The target is dihydroorotate dehydrogenase from Actinomycetes.

Target sequence: MDTAGDYEFAPLRIPPGTSRSAAATMLSLQSDVGGWELARLQLHADGTRKVILRRRARLSYLPKPVI

Starting antibody Fv, numbered sequentially along each chain: VH: QVQLVQSGAEVKKPGASVKVSCKASGYTLTISRMHWVRQAPGQGLEWMGYIRSNSGFTSYHQNFKDRVTMTRDTSISTAYMELSRLRSDDTAVYYCAREYFELDSVEKNVIWGQGTTVTVSS VL: DIVMSQSPSSLSASVGDRVTITCKSSQSLYYSILDENMLAWYQQKPGKSPKLLIYWASTLYSGVPDRFSGSGSGTDFTLTISSLQPEDFATYYCQQDSEDVTFGQGTKLEIK

This is the structural model for those sequences.
């Protein structure tokens, strides 16, 4: 698992055509359930949002991100 | 336009507690971190920690973890920072700062409150 | 904590001058999974809250004039102001977000 300092990182892809509100809900769920926060967000030409999430390494007992 | 408005100046005795509020005017975005940063007179910026606006998860700097509590009330879009067992060297301006990503433009944004002066004197 | 050391602590310059401020971290701020350095630059004027200038070492924050630029990687970073304006006299801070956030001690930019 990718780590840097006290953080753990994980990728997440949000499909093309996902509305802003649906994307916000998906990301809020990762925060509520897994303690994840946004580290990087990129928008690909096809509309896919490539997300890299991070959380404190001490939270690694919580769920990984799921689509 | 989102703005952060903080509670007014406070004067405290050593040993007391202070609770500073930070209200977001307008709608609060769901994926954000509210940071608290202080600045003693004539000194630099010192990060205290953050609370995640949606989940309420907190991360505190080691120097404050025994004395600081960060909370929020989502119904009124307000975050709070409480610092206990105050000392004279806690005299500072306390800032809230909201960090979030715009989901359409993928830009990072950081919005700062105006600061709250806390003076601790005997 | 990652220690952030700025240089110089203060400097005097004239309107129109090119100014550079450096920041050195005690540990690398580069994250390969992000392909970014977790380094930001802030401007602060007396009695005002800080303003973000640059994030991820070189990305200009929205609304910041393009006379500001950031460069560097790993442990060594530079903020450059290409042609000083009267409104640029302020204190500048670097900031890392690789772990618990820390700020540099500040660089005070004064009018000559």

All structures and changes in binding described here are computed predictions, and none has been checked by experiment.

The first candidate carries heavy L103Y in CDR-H3. The original leucine rests against the target's Arg20, Ala23, Ala24 and Leu27, while its backbone hydrogen-bonds to target Arg49. The mutation is predicted to diminish binding. With tyrosine there, the antibody cannot be placed reliably on the target, perhaps because the ring is too bulky for this partly helical surface.

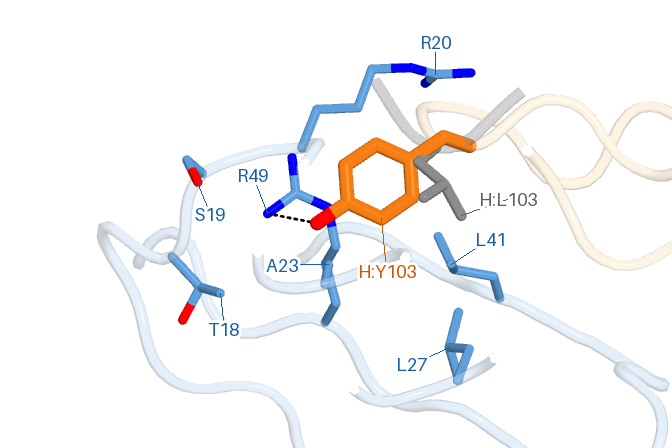
Heavy L103Y near target Arg20, Ala23, Leu27 and Arg49, with the old side chain in gray, the new one in orange and the target in blue. Each close-up shows one of several predicted models, with close polar atoms joined by dashes; some don't hold up in repeat predictions, and the text doesn't count them.

Heavy F57Y adds a hydroxyl to a CDR-H2 phenylalanine that has no consistent target contact. Predicted binding is essentially unchanged, so the starting design stays. The tyrosine hydrogen-bonds to target Arg58 and touches Leu59, a reminder that extra contacts need not bring a gain.

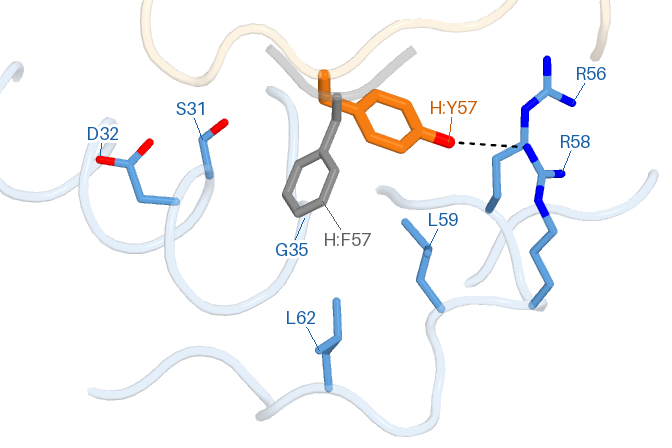
Heavy F57Y with target Gly35, Arg58 and Leu59.

In CDR-L3, light E99S replaces a glutamate lying close to the target's Asp6. This candidate is superior by the score and becomes the best design so far. Serine only grazes target Asp6 and Tyr7, so the benefit probably comes from removing repulsion between two negative charges.

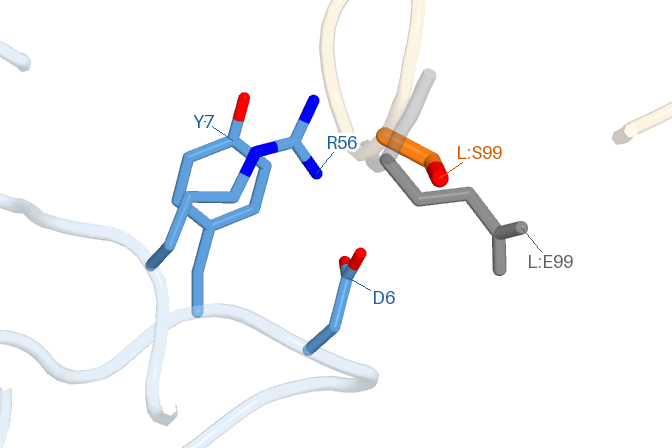
Light E99S with target Asp6, Tyr7 and Arg56.

Light E36Q neutralizes a CDR-L1 glutamate that lies against target Arg40 and forms a salt bridge with it. The result is inferior by the score. Glutamine still touches the arginine but cannot make the bridge, and a few nonpolar contacts shift elsewhere. Since the two side chains are nearly the same shape, charge is the likely difference.

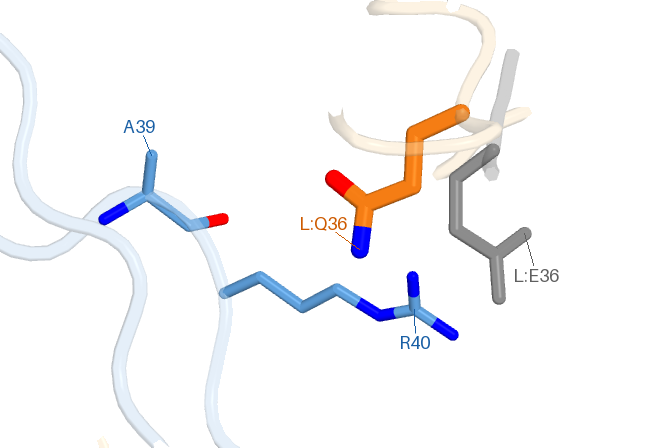
Light E36Q beside target Ala39 and Arg40.

Heavy R33K and heavy Y50F together alter two partners of the target's Glu37. Arg33 in CDR-H1 forms a salt bridge with it while sitting near target Arg54, and Tyr50 in CDR-H2 gives it a hydrogen bond. The pair scores about level with the best design so far and is not kept. Lysine preserves the bridge, phenylalanine hardly reaches Glu37, and heavy Asp104 loses its bridge to target Arg20. The tyrosine hydroxyl seems dispensable, at least in this combination.

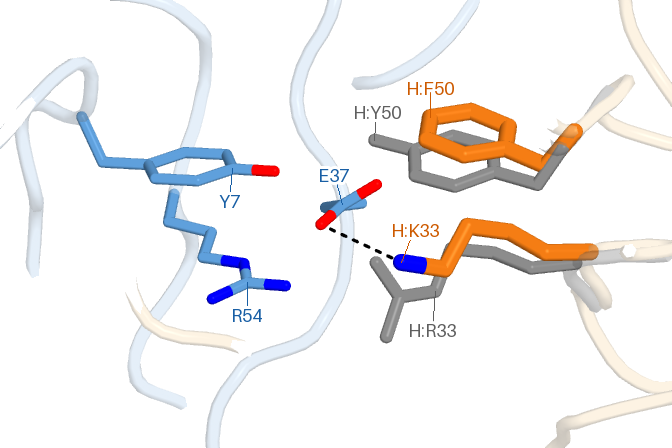
Heavy R33K and Y50F with target Tyr7, Glu37 and Arg54.

Light D100Q changes the CDR-L3 aspartate that forms a salt bridge with target Arg56. The swap is predicted to diminish binding. Glutamine finds no lasting partner, which suggests that the negative charge is what ties this position to the target.

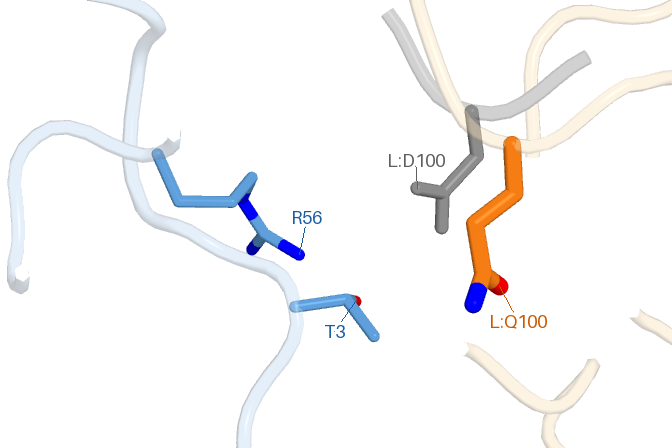
Light D100Q with target Thr3 and Arg56.

Heavy R33F puts an aromatic ring in place of the arginine paired with target Glu37. By the score it is inferior, and no dependable bound structure emerges. Lysine was tolerated here alongside heavy Y50F, so the position plausibly needs a positive charge more than it needs arginine itself.

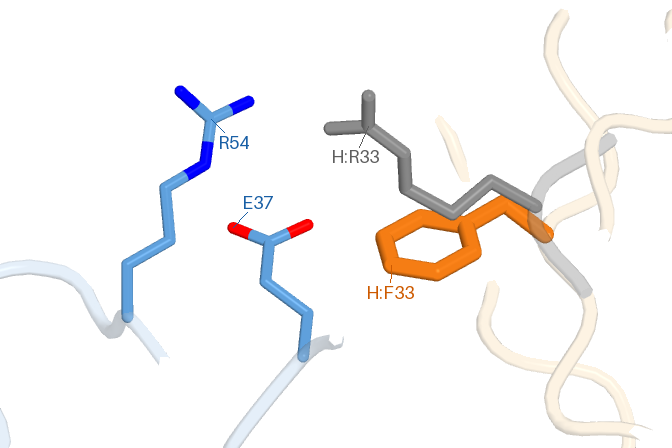
Heavy R33F with target Glu37 and Arg54.

The next candidate combines heavy S59K with light S99A. Heavy Ser59 in CDR-H2 hydrogen-bonds to target Arg56, while light Ser99 brushes target Asp6 and Tyr7. Together the mutations are predicted to diminish binding sharply, and the modelled complex becomes uncertain. A lysine beside Arg56 could cause both crowding and repulsion, though neither mutation is tested alone.

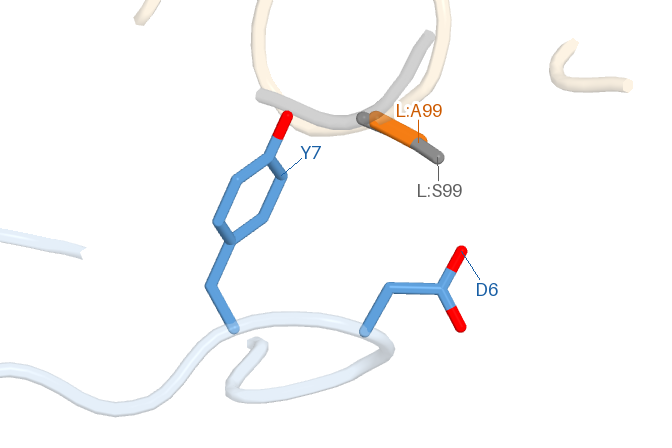
Light S99A with target Asp6 and Tyr7.

Heavy D104T alters a CDR-H3 aspartate that lies against target Arg20 and forms salt bridges with both Arg20 and Arg49. Threonine is inferior by the score. Its contacts cannot be modelled with confidence, but a neutral side chain would presumably leave those arginines without their counter-charge.

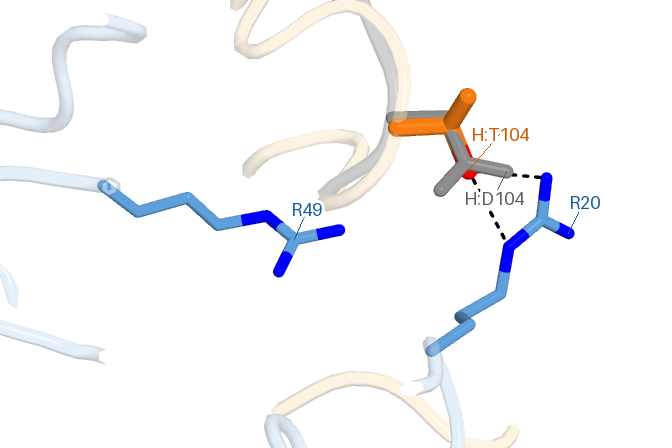
Heavy D104T with target Arg20 and Arg49.

Heavy D104W trades the same bridging aspartate for a large aromatic group. This mutation is also predicted to diminish binding. Tryptophan spreads across target Ser19, Arg20, Ala23 and Arg49, yet the broader contact apparently fails to repay the lost salt bridges.

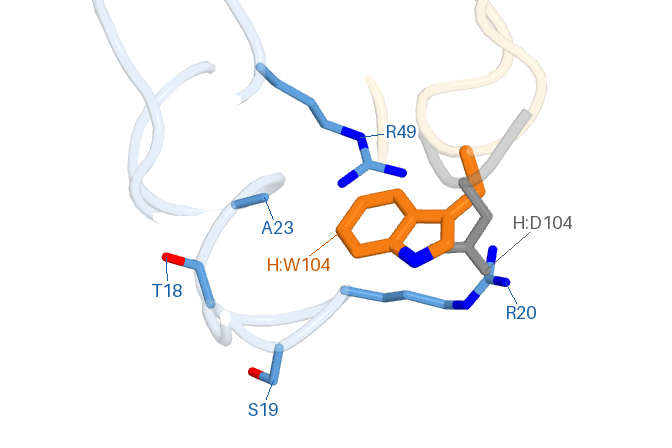
Heavy D104W with target Ser19, Arg20, Ala23 and Arg49.

Heavy L103I comes paired with light Y31L. In the best design so far, heavy Leu103 touches target Arg20, Ala23 and Ala24, and light Tyr31 in CDR-L1 touches target Ala4 and Phe9. The score rates the pair inferior. Isoleucine keeps the backbone hydrogen bond to target Arg49 and leans on that residue instead of Ala23, while light Leu31 retains both of the tyrosine's partners. CDR-H3 also loses contact with target Leu41 and Leu43, so the loop may sit less snugly, but the cost cannot be assigned to either mutation.

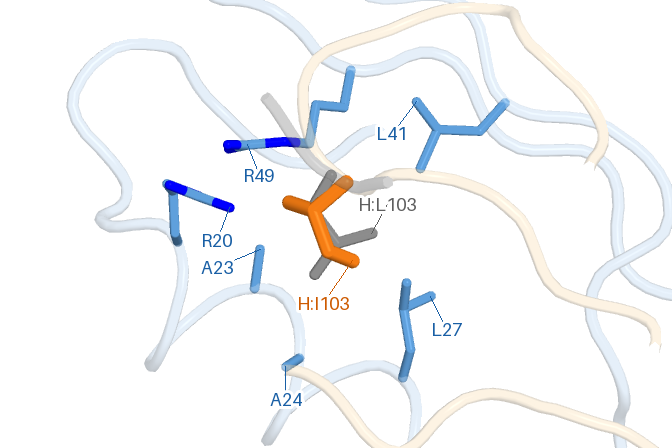
Heavy L103I with target Arg20, Ala23, Ala24 and Arg49.

Heavy D104R reverses the charge of the aspartate paired with target Arg20 and Arg49. It is far inferior by the score and yields no trustworthy placement. Repulsion among three arginines would explain why reversing this charge costs more than removing it with threonine or tryptophan.

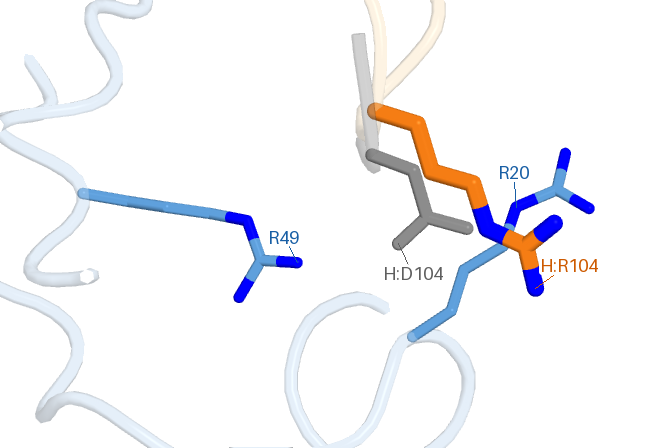
Heavy D104R with target Arg20 and Arg49.

Further along CDR-H3, heavy V106D replaces a valine that rests on Leu41 and Leu43 of a target strand. The change is predicted to boost binding, and it joins light E99S in the best design so far. Aspartate lies against target Gln42 and hydrogen-bonds to the backbone of Leu43. A strand's backbone can offer a polar partner even where its side chains are greasy, and that bond may outweigh the lost nonpolar contact.

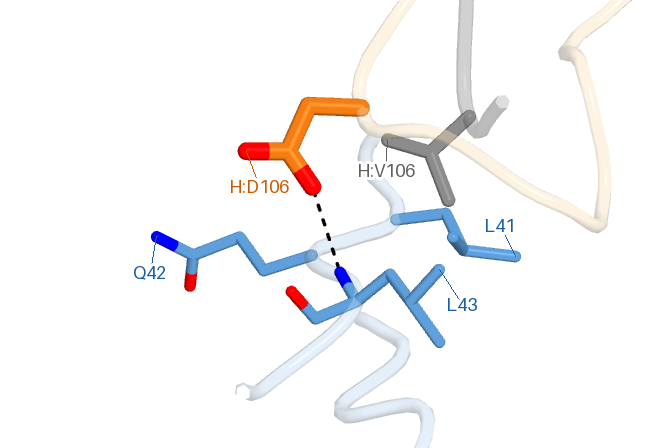
Heavy V106D with target Leu41, Gln42 and Leu43.

Heavy R52N and heavy V110G are made together. Arg52 in CDR-H2 forms a salt bridge with target Glu37 and hydrogen-bonds to target Ser31 and the Gly35 backbone, whereas Val110 in CDR-H3 has no regular target partner. This candidate is predicted to diminish binding greatly. Neither new residue holds on to the target, and the antibody shifts position. Losing the arginine's network is a likely cause, although glycine could also loosen CDR-H3.

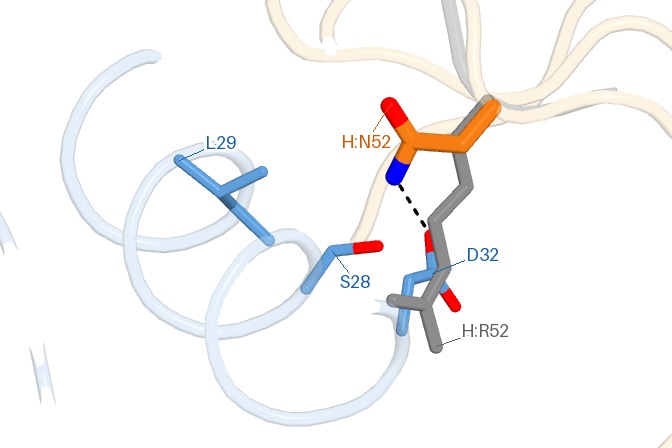
Heavy R52N with target Ser28, Leu29 and Asp32, the earlier binder overlaid on the new pose.

Heavy F57R and light Y31R turn two aromatic residues into arginines. Heavy Phe57 has no stable contact, and light Tyr31 now touches only target Phe9. The combination is superior by the score, and both mutations are kept. Heavy Arg57 reaches target Gly35, and light Arg31 stays against Phe9. Elsewhere, heavy Tyr50 gains a hydrogen bond to target Tyr7, while light Asp97 loses its salt bridge to target Arg54. These mixed changes do not clearly explain the gain, and neither arginine can be credited alone.

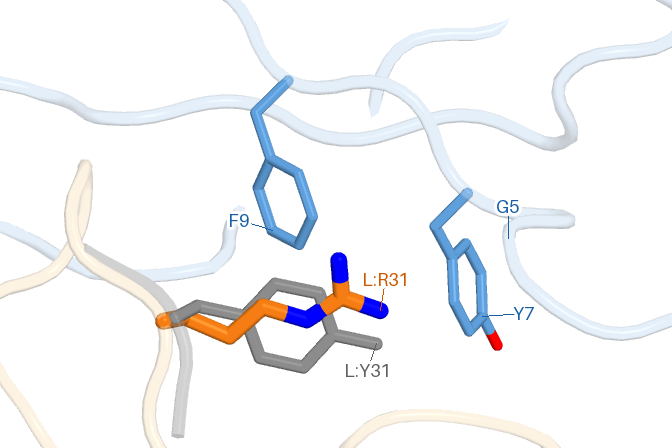
Light Y31R with target Gly5, Tyr7 and Phe9.

The best design overall carries heavy F57R and V106D with light Y31R and E99S. It is far superior to the start by the score, and its interface is predicted with confidence.

Final sequence: VH: QVQLVQSGAEVKKPGASVKVSCKASGYTLTISRMHWVRQAPGQGLEWMGYIRSNSGRTSYHQNFKDRVTMTRDTSISTAYMELSRLRSDDTAVYYCAREYFELDSDEKNVIWGQGTTVTVSS VL: DIVMSQSPSSLSASVGDRVTITCKSSQSLYRSILDENMLAWYQQKPGKSPKLLIYWASTLYSGVPDRFSGSGSGTDFTLTISSLQPEDFATYYCQQDSSDVTFGQGTKLEIK

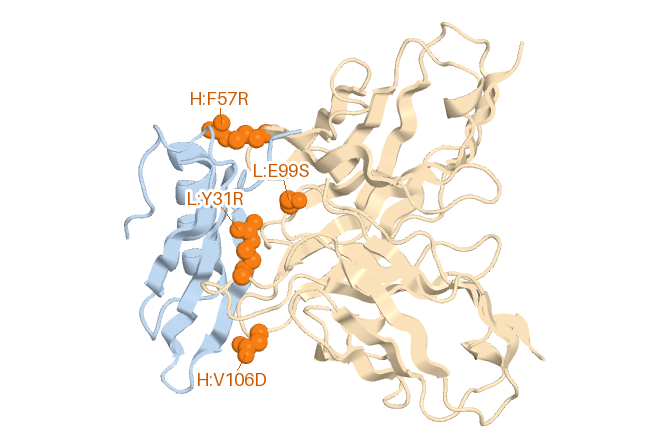
The final complex, with the target in pale blue, the antibody in pale orange and side chains that differ from the start as orange spheres.

Against this target, the predictions chiefly favor matched charges. Acidic side chains suit heavy 104 opposite target Arg20 and Arg49, light 36 opposite Arg40, and light 100 opposite Arg56. The target's Glu37 favors positive partners, with arginine at heavy 52 and arginine or possibly lysine at heavy 33. A small neutral serine is preferred to glutamate at light 99 near target Asp6, and aspartate is preferred to valine at heavy 106, where it reaches the target's Leu43 backbone. Arginines at heavy 57 and light 31 are favored as a pair.

The modelled nonpolar contacts rely on heavy Leu103 and Ile31 against the target's helix, heavy Phe101 along its Leu38 to Arg40 strand, and light Ile33 and Leu34 against its Phe9 and Ile52, though of these only heavy 103 was varied. The predictions argue against aromatic replacements at heavy 33, 103 or 104, against neutralizing the acids at heavy 104, light 36 or light 100, and against a positive charge at heavy 104 or, less certainly, heavy 59.